Researcher: The starting design is a 116-residue nanobody against ribonuclease HI from Ferrovum.

Target: MTQITFPNNRPIDAYTDGSHNPNTGESDWGVVFVVDGIDVGRAGGKLFGNIDPFRAELHALIGAVRLTPPRSIVTFYTDSLFVVTVYGKRYYDQAPELWNEFLNAVGDKVIRLEWIKGHAENEHNLEADLIARKVAGR

Starting design: QLQLVESGGGLVQAGGSMRLSCAASGSISKDLMGWHRQAPGKQRELVAAIMLGYTVYDDSVKGRFTISRDNTKNTVYLQMNSLKVEDTAVYYCARYVPSRDDFAYWGQGTQVTVSS

Structure prediction before any mutation:
Amino acid sequence: MTQITFPNNRPIDAYTDGSHNPNTGESDWGVVFVVDGIDVGRAGGKLFGNIDPFRAELHALIGAVRLTPPRSIVTFYTDSLFVVTVYGKRYYDQAPELWNEFLNAVGDKVIRLEWIKGHAENEHNLEADLIARKVAGR
Amino acid sequence: QLQLVESGGGLVQAGGSMRLSCAASGSISKDLMGWHRQAPGKQRELVAAIMLGYTVYDDSVKGRFTISRDNTKNTVYLQMNSLKVEDTAVYYCARYVPSRDDFAYWGQGTQVTVSS
């Protein structure tokens, strides 16, 4: 397991990305953690099973939140409008088991989800995608 | 096969108002629906989206545009107030496809032209 040292009691920005290659069927996730504008750590992993692009994004949230300290304040930045919208409405019809896993991992943390437009690009979101591909050996 | 038909576009003076409609051929009550626009020479961009009453707006239209829907008519609306010349574009309605994590099922579009 990757060990990341977070500065004490500082808000964490987590830039997450889930990746699915329709040609190979491979799925992966990645995250870049930023505190006070500084990259404090990166993580990612390969995903197995019946994973589509939406579920890959959820796994990125789950993997990322598990790496944050208890009671931390975390803002997740994702390019998935559907993920942000579903979370904002608490309407978990799609993949309720993964949402439950995420919410259990949130625990006593204070989280927000923020949407980032893909074309306006955020370099941290691009880095999270590159990490996902690197971890999967892509 | 879901079909989406936009209407309500046309010519309007800056500062004016206009309401766009998007009629769906089937139920959209639980769908994430979005209005996008494409100005000449620019890429298509999300303007507003709605799912179960939750709404998202592009910063450039916040406070001026309101997305809503009427599930009994399978119709999504975009109320556009305080229109600016920069709002000139073809406006498209689309439905989000969760398994692709992207919008699909696009309408034909409706032209909105804002004159000074």

How does it sit?

Modeller: It has no reliable placement on the target. All the structures and binding changes here are computed, with no measurement to confirm them. Each candidate is compared with the parent, the best design so far.

Researcher: Give a verdict on L32Q, in the binder's CDR1: tighter, looser or the same?

Modeller: Looser, by prediction. An amide replaces a hydrophobic side chain, but neither design settles into a pose that could explain the loss.

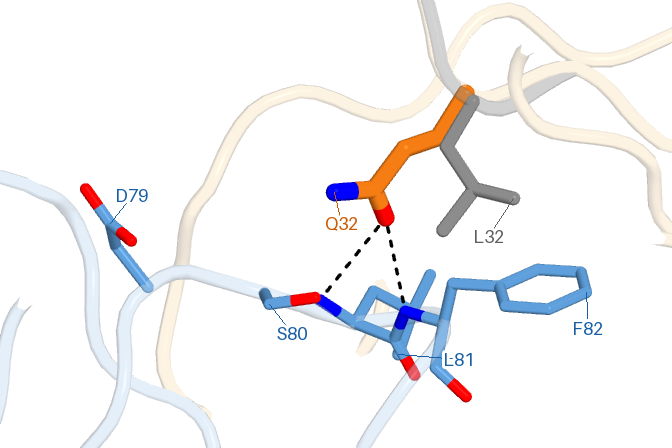
L32Q near target Leu81 and Phe82, with the old binder laid onto the new pose, the old side chain gray, the new orange and target residues blue. Only one of the repeated predictions is pictured each time, with dashes for its possible hydrogen bonds; the text counts only contacts that most of the models share.

Researcher: Estimate whether L32I improves, impairs or maintains binding.

Modeller: It likely impairs it. Isoleucine stays hydrophobic but branches nearer the backbone. Shape may therefore matter here, though the placement remains uncertain.

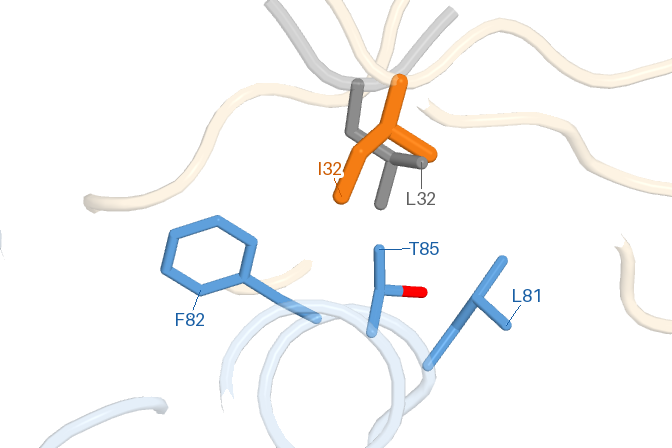
L32I with target Leu81, Phe82 and Thr85.

Researcher: Is K30T/Y54F/P98I, with one replacement in each CDR, stronger or weaker than the parent?

Modeller: Weaker, as modelled. It removes a positive charge, a hydroxyl and proline's backbone constraint together, so none can be singled out.

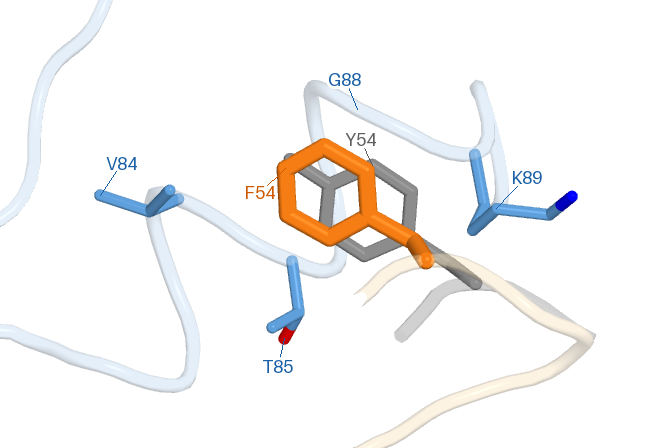
Y54F with target Val84, Thr85 and Lys89.

Researcher: Does L32D/L52I/F103W, also spanning all three loops, make the binder less effective?

Modeller: Yes, it is predicted to be less effective. It adds an acid, shifts a branch and enlarges a ring, with no dependable contacts to show which matters.

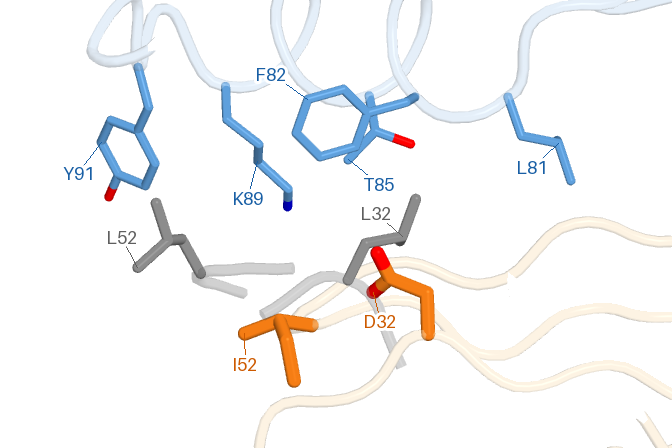
L32D/L52I with target Leu81, Phe82, Lys89 and Tyr91.

Researcher: Is M51I, in CDR2, an upgrade?

Modeller: No, a predicted downgrade. Branched isoleucine may fit less readily than flexible methionine, but there is no trustworthy pose to check that against.

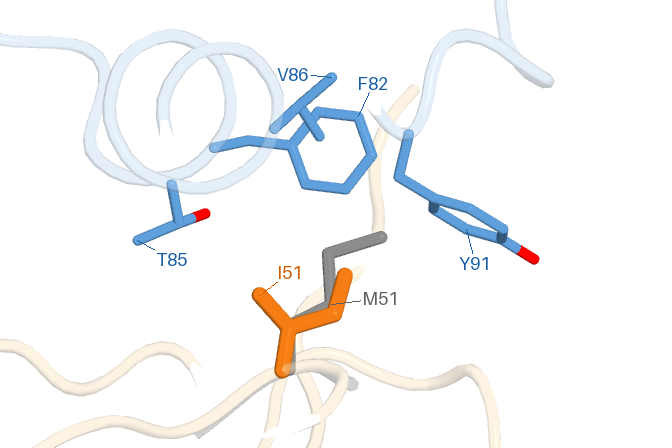
M51I with target Phe82, Thr85, Val86 and Tyr91.

Researcher: What is your best estimate for Y54F/V56L/P98I, across CDR2 and CDR3?

Modeller: It weakens binding, by this estimate. All three replacements add hydrophobic character, yet the binder still finds no definite position. The starting design remains the parent.

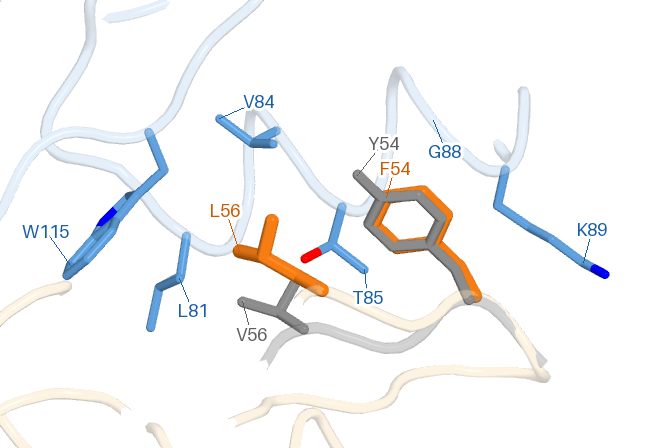
Y54F/V56L with target Leu81, Thr85, Lys89 and Trp115.

Researcher: Your verdict on M51H: tighter, looser or the same?

Modeller: Tighter, by prediction, and it becomes the parent. A credible pose appears, with binder His51 against Phe82 and Thr85 on a target helix. It also hydrogen-bonds to that threonine, so a ring able to both pack and form polar contacts may help settle this CDR2.

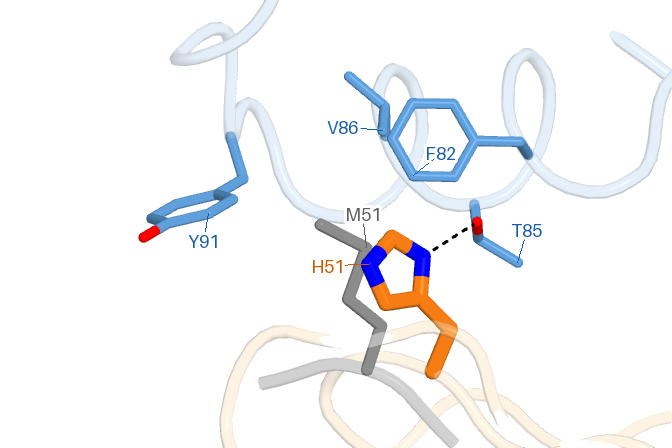
M51H with target Phe82, Thr85, Val86 and Tyr91.

Researcher: Would L52K/V56L/R100D improve, impair or maintain binding?

Modeller: It likely impairs it severely. In the parent's CDR2, Leu52 lies against target Lys89 and Tyr91, and Val56 against target Leu81 and Trp115, while CDR3's Arg100 grazes target Pro53. The candidate loses that clear placement. Putting lysine beside target Lys89 could cause repulsion, but that replacement is not isolated.

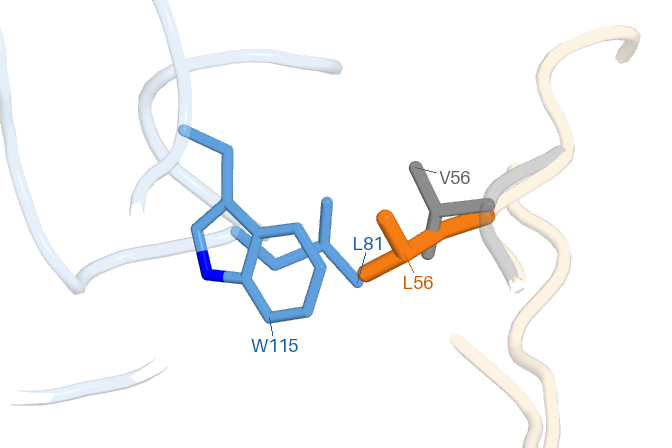
V56L near target Leu81 and Trp115, with the candidate laid onto the parent's pose.

Researcher: Is P98V a stronger or weaker binder than the parent?

Modeller: Much weaker, as modelled. CDR3's Pro98 rests against target Phe82 and Gln94, and with valine the pose becomes uncertain. Proline's rigidity may support the loop in this particular parent.

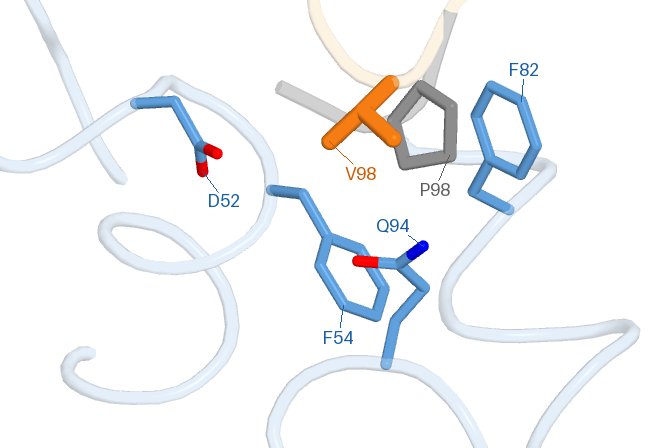
P98V with target Asp52, Phe54, Phe82 and Gln94.

Researcher: Does Y54S/V56I/D58Y, all in CDR2, make it less effective?

Modeller: Yes, less effective by prediction. Binder Tyr54 covers target Val84, Thr85 and Lys89, binder Val56 meets target Leu81 and Trp115, and binder Asp58 forms a salt bridge with target Lys117. No reliable pose survives. Losing the ring at 54 or the charge at 58 could each contribute.

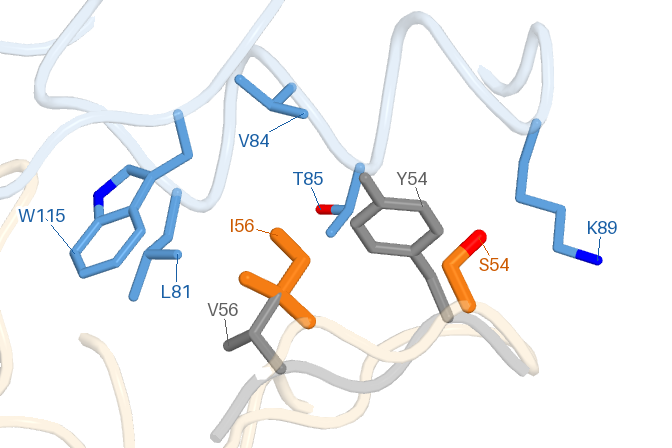
Y54S/V56I with target Leu81, Val84, Thr85, Lys89 and Trp115.

Researcher: Is A49Y, in CDR2, an upgrade?

Modeller: No, a large predicted downgrade, so the M51H design remains the parent. Binder Ala49 only brushes target Leu81, and tyrosine leaves the placement unresolved. This parent may not accommodate the extra bulk.

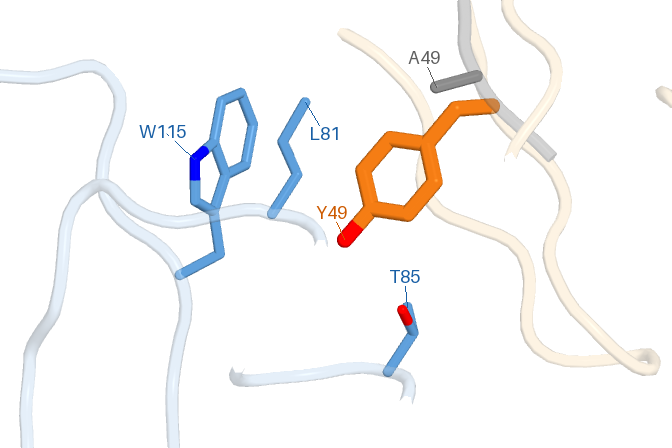
A49Y with target Leu81, Thr85 and Trp115.

Researcher: By your best estimate, does H51M/Y54W/Y96F/P98V strengthen, weaken or preserve binding?

Modeller: It strengthens it, by this estimate, and all four carry forward. In CDR2, the restored Met51 gives up histidine's hydrogen bond but keeps target Phe82 and Thr85 and adds Tyr91. Binder Trp54 retains target Thr85 and Lys89 while trading Val84 for Leu81.

In CDR3, Phe96 meets target Phe82 as tyrosine did, and Val98 adds target Phe54 to proline's contacts. The binder's unchanged Phe103 now reaches target Leu81. Broader hydrophobic packing may outweigh the lost bond. Alone, methionine at 51 and valine at 98 each fare worse than the residue they replace here, which suggests their value depends on the accompanying replacements.

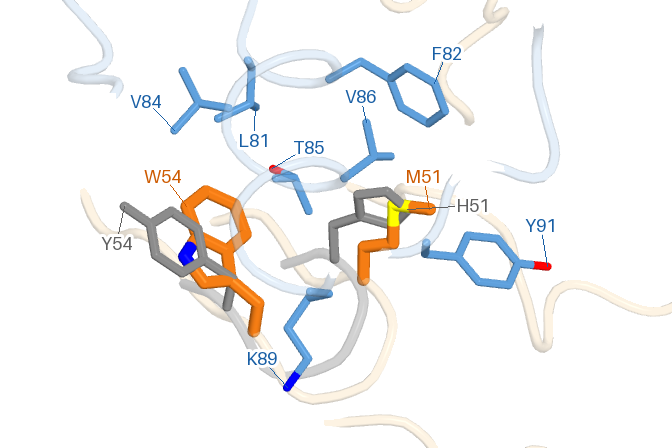
H51M/Y54W with target Leu81, Phe82, Thr85, Lys89 and Tyr91.

Researcher: And A49Y on this parent: tighter, looser or the same?

Modeller: Tighter, as computed, and it is kept. Where alanine hardly reaches target Leu81, tyrosine lies against both Leu81 and Thr85 and hydrogen-bonds to the latter.

Other contacts shift. Binder Leu46 gains target Leu81, and binder Trp54 exchanges that leucine for target Tyr91. Binder Leu32 and Met51 lose target Phe82 and Thr85, respectively. The preceding four replacements apparently let the interface accept a ring it could not before.

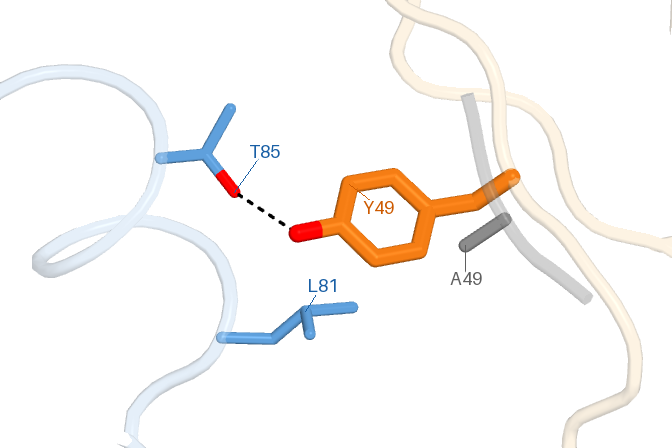
A49Y with target Leu81 and Thr85.

Researcher: Estimate whether L52I/F96M/V98D/S99K improves, impairs or maintains binding.

Modeller: It likely impairs it greatly, so the parent stays. Binder Leu52 touches target Tyr91, binder Phe96 and Val98 share target Phe82, and binder Ser99 meets target Asp52. The candidate has no dependable pose. Lysine might suit that acid, but aspartate in valine's place, beside target Phe54, Phe82 and Gln94, could be costly to bury. The four effects cannot be separated.

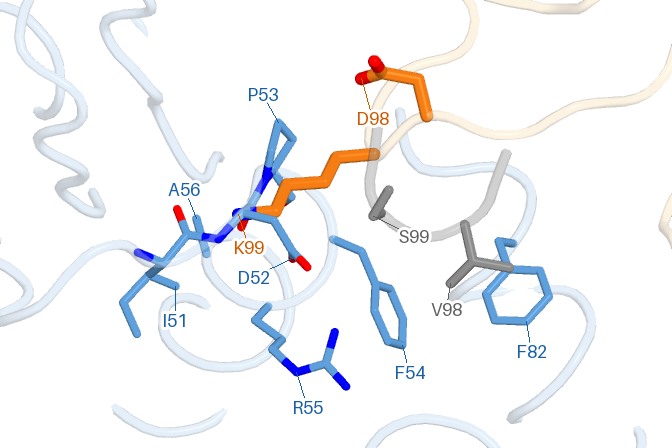
V98D/S99K near target Asp52, Phe54 and Phe82, with the candidate laid onto the parent's pose.

Researcher: Is L32M/V56F/V97D stronger or weaker than the parent?

Modeller: Stronger, by prediction, and all three are kept. Binder Leu32 touches target Leu81, whereas methionine reaches target Phe82 and Thr85. Binder Val56 has no lasting contact in this parent, but phenylalanine meets target Trp115. Position 97, in CDR3, makes no consistent contact either way, and binder Leu46 and Phe103 both let go of target Leu81. Longer reach at 32 and 56 plausibly helps, though neither is isolated.

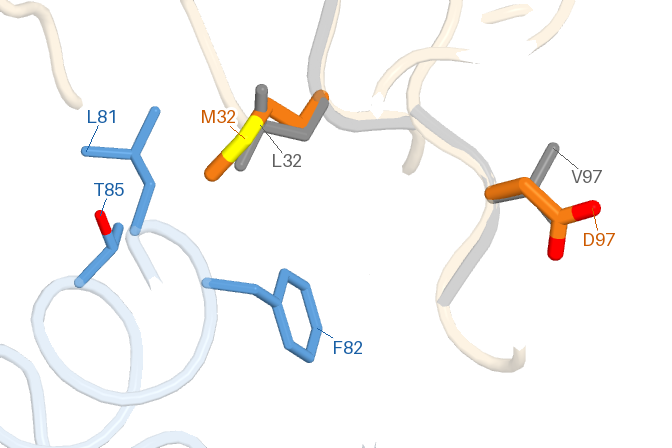
L32M/V97D with target Leu81, Phe82 and Thr85.

Researcher: Which design is best overall?

Modeller: That candidate: QLQLVESGGGLVQAGGSMRLSCAASGSISKDMMGWHRQAPGKQRELVAYIMLGWTFYDDSVKGRFTISRDNTKNTVYLQMNSLKVEDTAVYYCARFDVSRDDFAYWGQGTQVTVSS

It carries L32M/A49Y/Y54W/V56F/Y96F/V97D/P98V and is predicted to bind far better than the start, with moderate confidence in the interface.

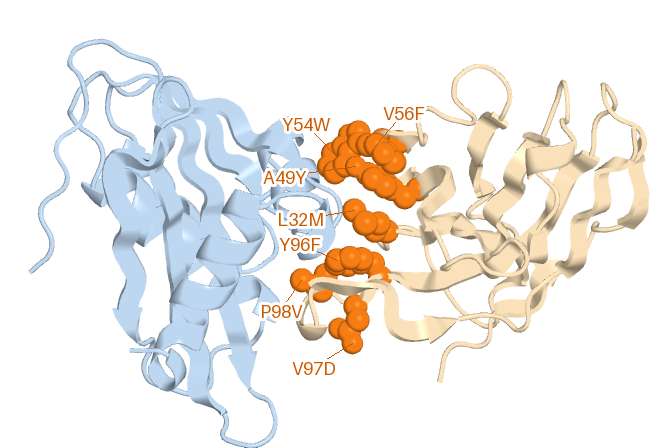
The whole final complex, with the target pale blue, the binder pale orange and side chains that differ from the start as orange spheres.

Researcher: What does this target want from a binder?

Modeller: The predictions favor hydrophobic and aromatic coverage around the target helix bearing Leu81, Phe82 and Thr85. Binder Met32, Met51, Phe96 and Val98 gather around target Phe82, while binder Tyr49 offers a ring to target Leu81 and a hydrogen bond to Thr85. Binder Leu52 and Trp54 cover target Tyr91, and binder Phe56 meets target Trp115.

Polar side chains complete the site. Binder Asp58 pairs with target Lys117, and the binder's small Ser99 sits against target Asp52. Binder Asp101 rests on target Pro53 and Phe54 and hydrogen-bonds to Ser80, although target Glu57 puts a like charge nearby.

The predictions lean against charges at binder positions 52 and 98, a small residue at 54 and losing the acid at 58, though all of that evidence comes from combined replacements. They also disfavor glutamine or isoleucine at 32 and isoleucine at 51 in the starting design. They favor binder Tyr49 and Val98 only alongside other changes, so judge each replacement in the parent that will carry it.